# Side chain swaps in a minibinder against a DUF1638 protein

The target is a DUF1638 domain-containing protein from Bacillota.

Target sequence: MKAKVIACYTLADEIQKILPPEIDLELLPYALHREPQKLQFELQQRVDADTQHDTLLFGYGLCSFGVVNLHSERHTLVIPRVHDCISILMGARKIYDVEFAKYPGSIYLSKGWIDQGAEPLAEFKRYSETYGEVNSQWMIDTQYSNYQRVVFIDTGVGNREELTNYSSEVANYIKVDYQEQQGSLRLLEKLIQGDWDEEFVVTPPGRMVMQRNFL

Starting binder: MSNREFLEMIERHLEELLEALEGPVEDVEPVVRALEDIAEAGLALIKVYNPSLARYEGMPPRQLAEVIQENKEEFREQIEKILAYVRRKLS

A model of the two together, with the target as the first chain:
């Protein structure tokens, strides 16, 4: 098996911590989640261009629907069977489903989400470039008015004190509770080691990734 | 962009979305088209607290249109609340 991982930068540090030297890695920016059709195009383009591997491992779930319709005549495509990509760092879809049922209005952060600006403070700065600070603050206040908490998912990467201080600042900014939760590399380890049970969508050559595979 | 230009853009996009919601629930195409034209600011403002809707950012227009139609009354109420605010500021 000659494998390559294609993943979002939000998972970069965790993947690099466990990735063996014989498996290649390509990372894509989180911003592509805001453009789902562009994400699908960018993923398919990399599948189509790859002539060096027989197996492509994806650090994505259904998240942005970017993986839907991915196909290859040459590769086995392996994708975690999760809806929200933070489930990958929680270590199991079931753990995410329990948290979501209890606290649906949760913002989850890890080092990668913070680095990629995938949180309300960074959103404010980005909106401000286009709409100005007054309008952008109203957008943030409205968008997050019904959220309950910010949760830092601790996977052991980066400087914990810096990450938890920043995550707490995000919670204070949008006036919600701050919580911490132990993360896990379990799903990433299974992806990389080839332990592809029902927690994965495994698409053989000539077949297509379907949205219903993530049910 | 001036505050007035911003508010007029929001009013226009959200009025177009409300009009799209007047159709039958099973007809998502007008909502898909309205969402394809909506500015990022308009999309950010219609996010609502709902277990199935906690994150819209990674949701393509068709998937989002289906969710909006399934929750039409909640979205209409939220959009009308935003429009009331915008219209008050523009007056």
């Amino acid at each position: 098996m000659k494998a390559k991982v294609i993943a979002c930068y939000t998972l970069a540090d965790e993947i690099q911590k466990i990735l063996p030297p014989e498996i290649d890695l390509e990372l894509l920016p989180y911003a592509l989640h805001r453009e789902p059709q562009k994400l699908q195009f960018e993923l398919q383009q990399r599948v189509d261009a790859d002539t060096q591997h027989d197996t492509l491992l994806f650090g994505y779930g259904l998240c942005s629907f970017g993986v839907v319709n991915l196909h290859s005549e040459r590769h086995t495509l392996v994708i975690p069977r999760v809806h929200d990509c933070i489930s990958i760092l929680m270590g199991a879809r079931k753990i995410y489903d329990v948290e979501f049922a209890k606290y649906p209005g949760s913002i989850y952060l890890s080092k990668g989400w913070i680095d990629q600006g995938a949180e309300p403070l960074a959103e404010f700065k980005r909106y401000s470039e286009t709409y100005g600070e007054v309008n952008s603050q109203w957008m943030i206040d409205t968008q997050y008015s019904n959220y309950q908490r910010v949760v830092f998912i601790d996977t052991g990467v980066g400087n914990r004190e810096e990450l938890t201080n920043y995550s707490s600042e995000v919670a204070n900014y949008i006036k919600v509770d701050y919580q911490e939760q132990q993360g896990s590399l379990r799903l990433l380890e299974k992806l990389i080691q080839g332990d592809w049970d029902e927690e994965f969508v495994v698409t053989p050559p000539g077949r297509m990734v379907m949205q219903r595979n993530f049910l | 962009m001036s505050n007035r230009e911003f508010l007029e853009m929001i009013e226009r996009h959200l009025e177009e979305l409300l009009e799209a919601l007047e159709g039958p629930v099973e007809d998502v195409e007008p909502v898909v088209r309205a969402l394809e034209d909506i500015a990022e600011a308009g999309l950010a403002l219609i996010k609502v607290y709902n277990p199935s809707l906690a994150r819209y950012e990674g949701m393509p227009p068709r998937q989002l249109a289906e969710v909006i139609q399934e929750n039409k009354e909640e979205f209409r109420e939220q959009i009308e609340k935003i429009l009331a605010y915008v219209r008050r500021k523009l007056s």

None of these binders has been made or tested, so every structure and binding effect is a computed prediction.

## Design 1

The starting binder is the first reference. Its E40 forms a salt bridge with target R126 and packs on Y127, its Y49 lies against target P104, G105 and N146, and its E57 grazes target Y30 and H33. What do the swaps E40->Y, Y49->L and E57->P do?

Prediction: Binding is weaker. P57 meets target C63, but Y40 cannot form the salt bridge and L49 finds no steady partner. Either loss could outweigh the gain.

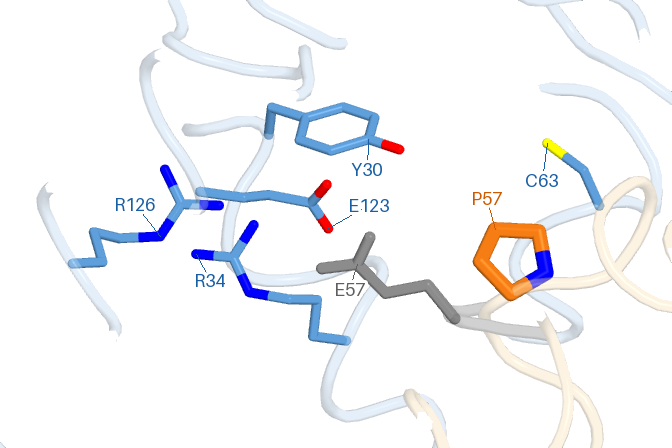
E57->P with target Y30, R34, C63, E123 and R126 (old side chain gray, new one orange, target residues blue). Throughout, dashed lines are the polar contacts of just the one model drawn; the description keeps to bonds found in a majority of the models.

## Design 2

In binder helix 3, E40 pairs with target R126, while A44 brushes target Y127, M139 and Q143. How do E40->V and A44->G fare?

Prediction: Binding is much weaker. V40 only skims target Y131, and G44 only skims target Q143. The salt bridge is gone again, and flexible glycine may also loosen the helix.

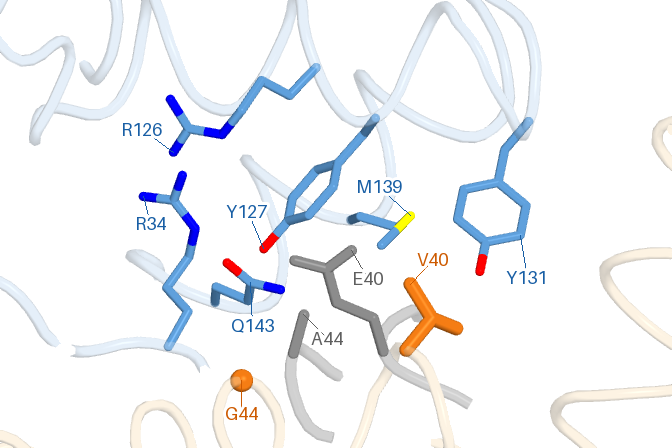
E40->V and A44->G with target R126, Y127, Y131, M139 and Q143.

## Design 3

Binder A41 packs on target Y131 and M139, its backbone hydrogen-bonding to Y131. Binder K47 grazes target Q143, and binder Q63 rests on target F65. What follows from A41->L, K47->T and Q63->Y?

Prediction: Binding weakens. T47 and Y63 keep the old contacts, but L41 retains only target M139, and binder E40 loses its salt bridge. Leucine may be too bulky to let helix 3 approach target Y131.

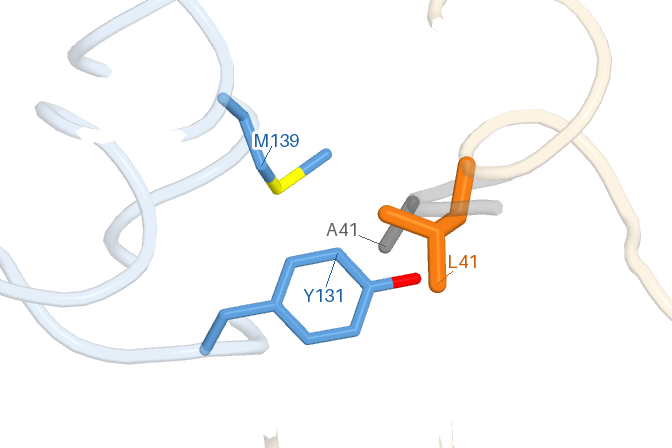
A41->L with target Y131 and M139.

## Design 4

Binder L45 sits against target W138, M139 and T142. The binder's loop residues G58 and M59 lightly touch a patch including target P36 and F65. What about L45->Q, G58->I and M59->A?

Prediction: The pose shifts, and binding is far weaker. Q45 moves to target Y127, I58 meets target H33 and S64, and A59 lies on target F65. A polar amide probably suits leucine's greasy site poorly, though the loop swaps may contribute.

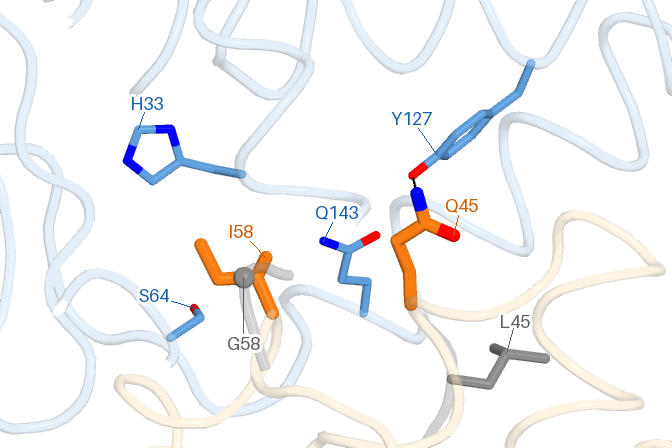
L45->Q and G58->I with target H33, S64, Y127 and Q143, the old binder overlaid on the new pose.

## Design 5

In binder helix 1, N3 hydrogen-bonds to target N135, and in helix 6, Y85 packs on target W138. Do N3->E and Y85->K help or hurt?

Prediction: Binding is stronger, and this design becomes the reference. E3 and K85 touch the target only lightly, so their own contacts do not explain it. The gain may lie elsewhere: binder L7 now packs on target W138, and binder V48 packs on target Y144 and makes a backbone hydrogen bond to Y147.

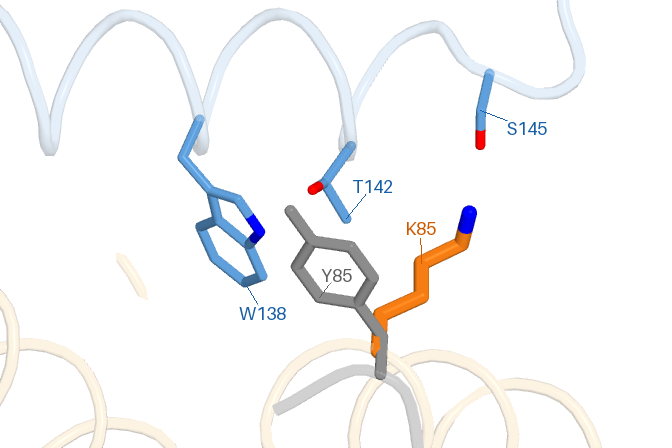
Y85->K with target W138, T142 and S145, the old binder overlaid on the new pose.

## Design 6

In the binder loop after helix 4, Y56 has no steady partner, E57 sits near the like-charged target E123, and M59 packs on target F65. What comes of Y56->I, E57->V and M59->P?

Prediction: Binding is much weaker, and no reliable pose emerges. Proline and the two branched side chains restrict the backbone, which may keep the loop from fitting, but no contacts are available to check this.

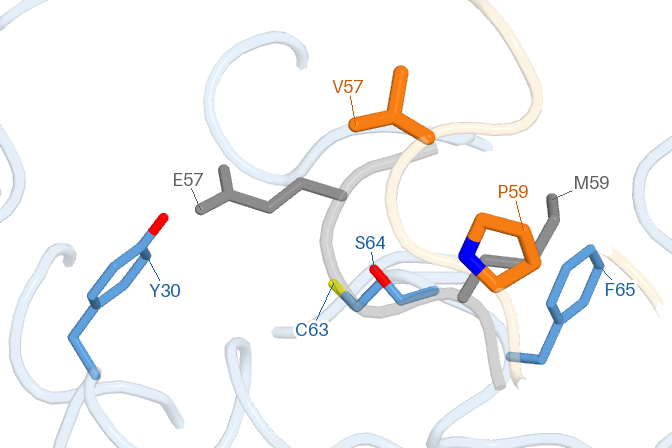
E57->V and M59->P with target Y30, C63, S64 and F65.

## Design 7

Binder A44 grazes target Y127 and Q143. In helix 4, binder A54 brushes target Y147, and binder R55 brushes target H83 and F100. How does the complex respond to A44->D, A54->Q and R55->G?

Prediction: Binding falls sharply, and the binder shifts. D44 and G55 make backbone hydrogen bonds to target Q143 and S64 respectively, while Q54 holds nothing steadily. Binder A41 leaves target Y131 and M139, and binder L45 leaves W138. The new bonds apparently cannot replace that hydrophobic packing.

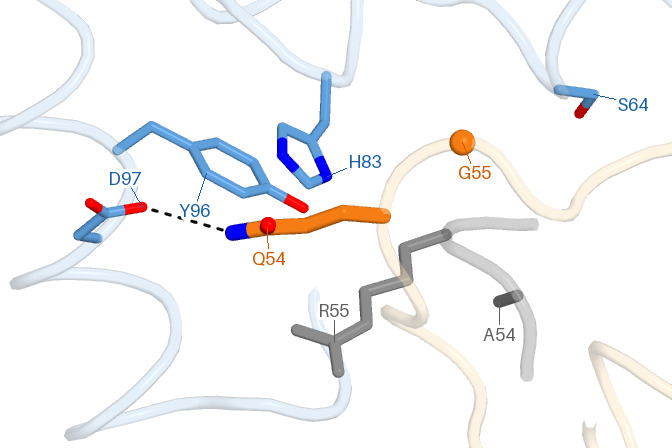
R55->G and A54->Q with target S64, H83, Y96 and D97, the old binder overlaid on the new pose.

## Design 8

Binder Y49 now packs on target T142, with a backbone hydrogen bond to N146. Binder N50 has no steady contact, and binder A44 lies lightly on target Y127 and Q143. What do A44->N, Y49->L and N50->Y bring?

Prediction: The result is weaker binding in a shifted pose. N44 makes a backbone hydrogen bond to target Q143, but neither L49 nor Y50 settles on the target. Binder A41 and L45 lose the same packing as in design 7, so a larger polar residue at 44 may displace helix 3.

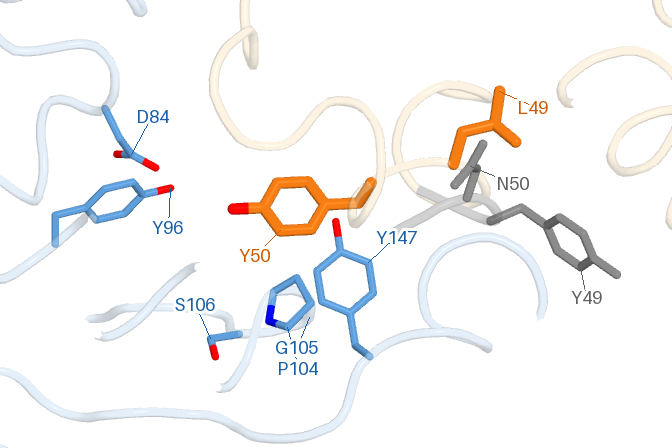
Y49->L and N50->Y with target D84, Y96, P104, G105, S106 and Y147, the old binder overlaid on the new pose.

## Design 9

Binder L7 rests on target W138. Binder V48 packs among target Q143, Y144 and Y147, its backbone hydrogen-bonding to Y147. Where do L7->F and V48->G lead?

Prediction: They lead to much weaker binding. F7 still meets target W138, but G48 has only a backbone hydrogen bond to target N146, and binder A41 loses target Y131. Removing valine's hydrophobic contact with the tyrosines is the likelier cause.

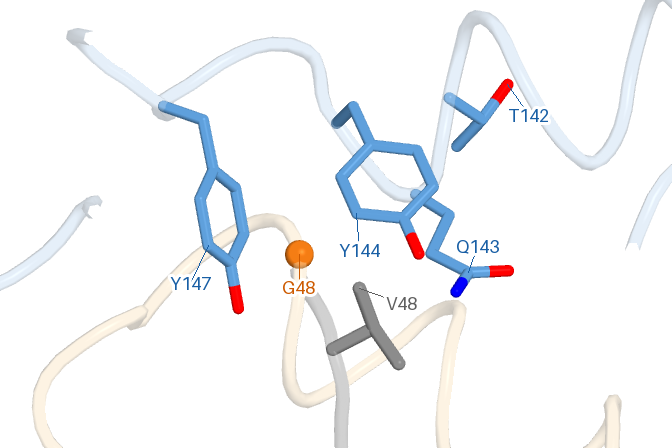
V48->G with target T142, Q143, Y144 and Y147.

## Design 10

Binder M1, at the chain's tip, skims target Y131 and N135, and binder R55 skims target H83 and F100. What is the effect of M1->V and R55->I?

Prediction: Binding is far weaker. V1 touches as lightly as before, and I55 packs on target F100, while binder P60 moves from target F65 to Q37. These contacts do not readily explain so large a drop.

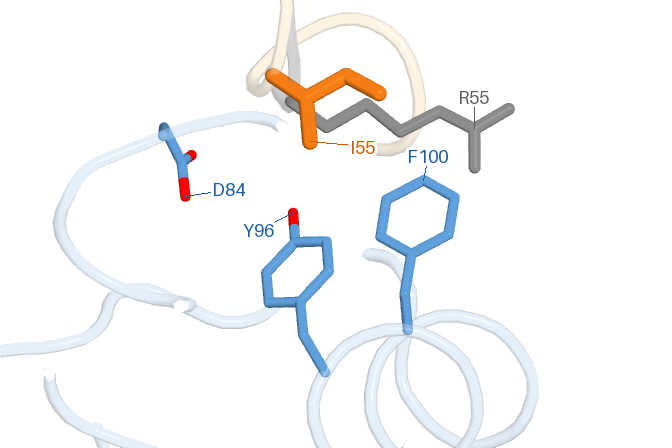
R55->I with target D84, Y96 and F100.

## Design 11

Binder A41 still packs on target Y131 and M139 and hydrogen-bonds to Y131, while binder Y56 has no lasting contact. What happens with A41->L and Y56->K?

Prediction: Binding weakens greatly. L41 again keeps only target M139, and K56 just reaches target C63. Binder L7, L45 and V48 also lose packing, as might follow if leucine props the surfaces apart.

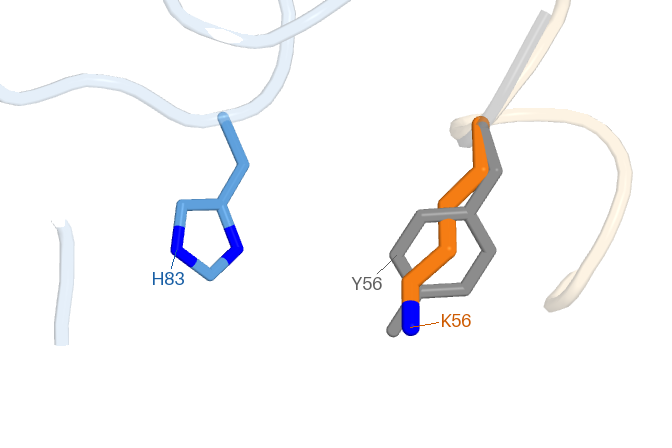
Y56->K with target H83.

## Design 12

Binder S2 brushes target N135, binder Y49 contacts target T142 and N146, and binder E57 lies near the acidic target E123. How do S2->D, Y49->D and E57->R play out?

Prediction: Binding is weaker. D2 changes little, D49 keeps the backbone bond to target N146 and adds a hydrogen bond to S145, and R57 hydrogen-bonds to target Y147. Binder P51, however, leaves target P104. The cost of stripping water from charged groups may offset the new bonds.

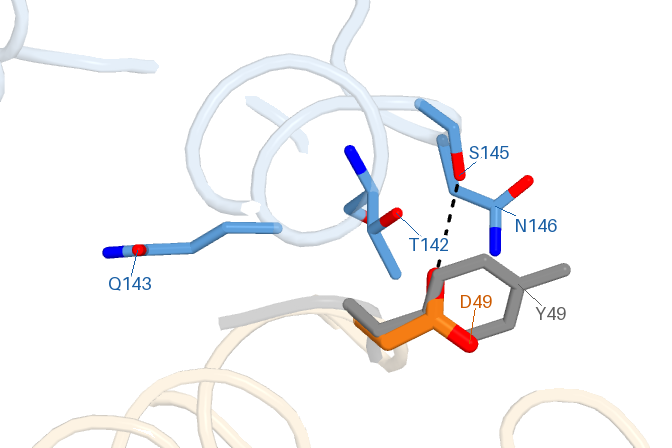
Y49->D with target T142, Q143, S145 and N146.

## Design 13

Binder F6 nestles among target Y131, N135, W138 and M139. Binder S52 grazes target F100, and binder M59 lies on target F65. What results from F6->M, S52->W and M59->K?

Prediction: Binding is much weaker, with no trustworthy placement of the binder. Flexible methionine may replace the flat ring poorly, but added bulk at 52 or charge at 59 could also be responsible.

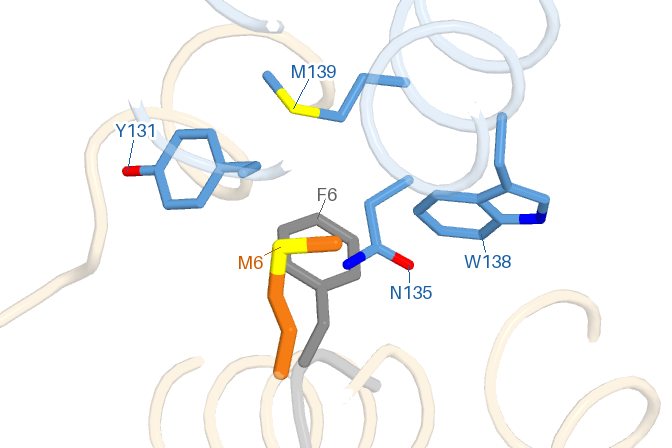
F6->M with target Y131, N135, W138 and M139, the variant overlaid on the earlier pose.

## Design 14

Binder E3 lightly touches target V134 and N135, and binder A41 sits against target Y131 and M139. What do E3->D and A41->L do together?

Prediction: Binding drops steeply. D3 packs on target V134, but L41 has no steady contact, and binder V48 loses target Y144 and Y147. Every design with L41 loses that position's hold on target Y131, suggesting limited room, although the swap never appears alone.

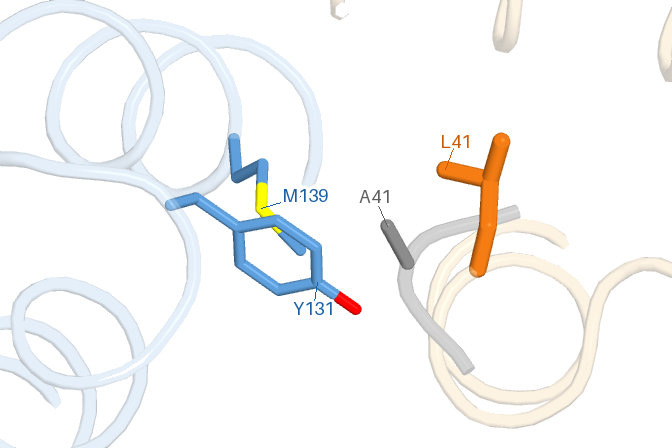
A41->L with target Y131 and M139.

## Design 15

Binder L7 and V86 both pack on target W138, and binder A39, just before helix 3, brushes target Y131. What should we expect from L7->F, A39->S and V86->A?

Prediction: Binding strengthens, making this the reference. F7 and A86 both meet target W138, while S39 has no steady contact. Binder E3 now packs on target V134, and binder R55 on target D84 and Y96. A larger ring and a smaller neighbor may fit the tryptophan better together, though no single swap can be credited. Design 9's drop now points more firmly to V48->G.

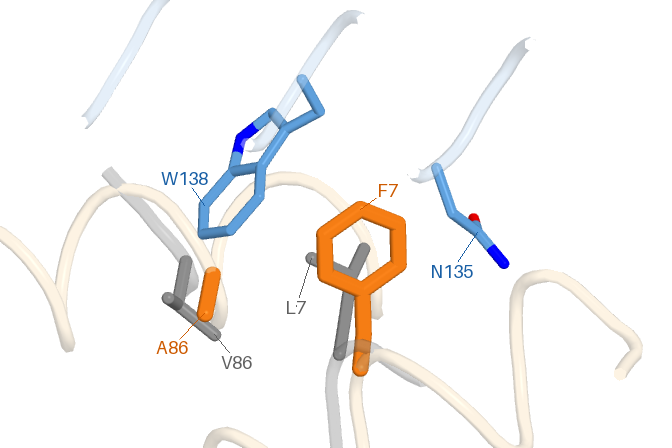
L7->F and V86->A with target N135 and W138.

## Design 16

In this reference, binder Y56 packs on target L62, F65 and H83 and hydrogen-bonds to H83. Binder V48 holds target Q143, Y144 and Y147, and binder K85 lies on target W138. What changes with V48->S, Y56->V and K85->Y?

Prediction: Binding is weaker. Y85 keeps target W138, but S48 retains only target Q143, and V56 has no steady partner. Binder G58 also loses a backbone hydrogen bond with target C63. Lost packing at 48 and 56 probably accounts for the decline.

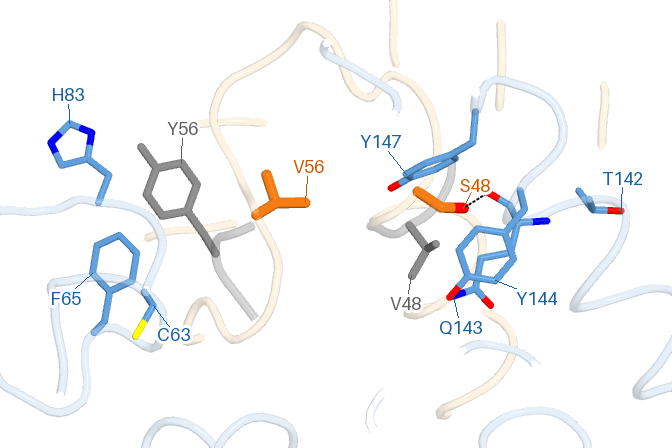
V48->S and Y56->V with target C63, F65, H83, Y144 and Y147.

## Design 17

Binder Y49 packs on target N146 and hydrogen-bonds to it through the backbone, while binder Q78 in helix 6 has no steady contact. How do Y49->S and Q78->L compare?

Prediction: Binding is about the same, and the reference stays. S49 preserves the backbone bond, L78 grazes target N146, and binder V48 loses its packing on target Y147. The ring at 49 seems dispensable here.

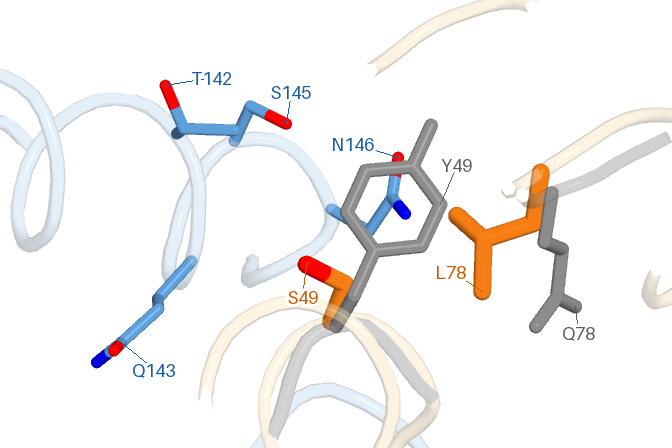
Y49->S and Q78->L with target T142, Q143, S145 and N146.

## What the target wants

Design 15 is the best overall, carrying N3->E and Y85->K from design 5 plus L7->F, A39->S and V86->A. Its interface is confidently modelled, and its predicted binding is much stronger than the starting binder's.

Final binder: MSEREFFEMIERHLEELLEALEGPVEDVEPVVRALEDISEAGLALIKVYNPSLARYEGMPPRQLAEVIQENKEEFREQIEKILAKARRKLS

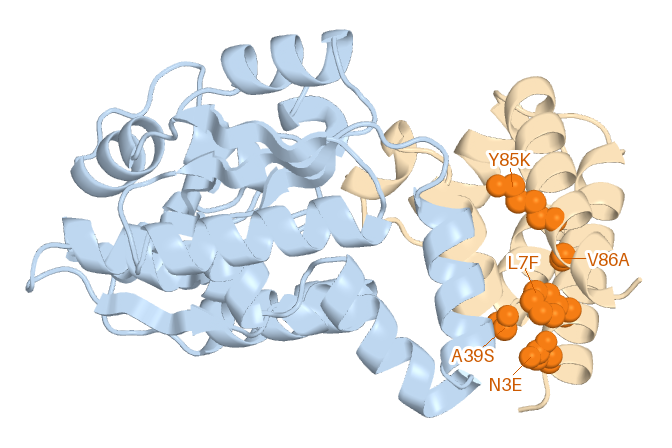
The final complex, with the target pale blue, the binder pale orange and side chains that differ from the start as orange spheres.

The predictions favor close packing around target W138, supplied by binder F6, F7, L45, K85, A86 and K89. Along helix 3, they favor small alanines at binder 41 and 44, with A41 against target Y131 and M139, a hydrophobic leucine at 45, and valine at 48 against target Y144 and Y147. Binder 49 hydrogen-bonds to target N146 through its backbone and can be tyrosine or serine.

A second patch favors a long arginine at binder 55, lying along target D84, Y96 and F100, and a tyrosine at 56 that both packs on and hydrogen-bonds to target H83. The backbone of binder E57 and G58 pairs with target C63, while binder M59, P60 and Q63 cover target F65.

The predictions argue against bulk at binder 41, glycine or polar residues at 44, a polar residue at 45, a smaller one at 48, losing the ring at 6 or the acid at 40, and stiffening the loop from 56 to 59. Because the swaps come in groups, each of these preferences remains an inference.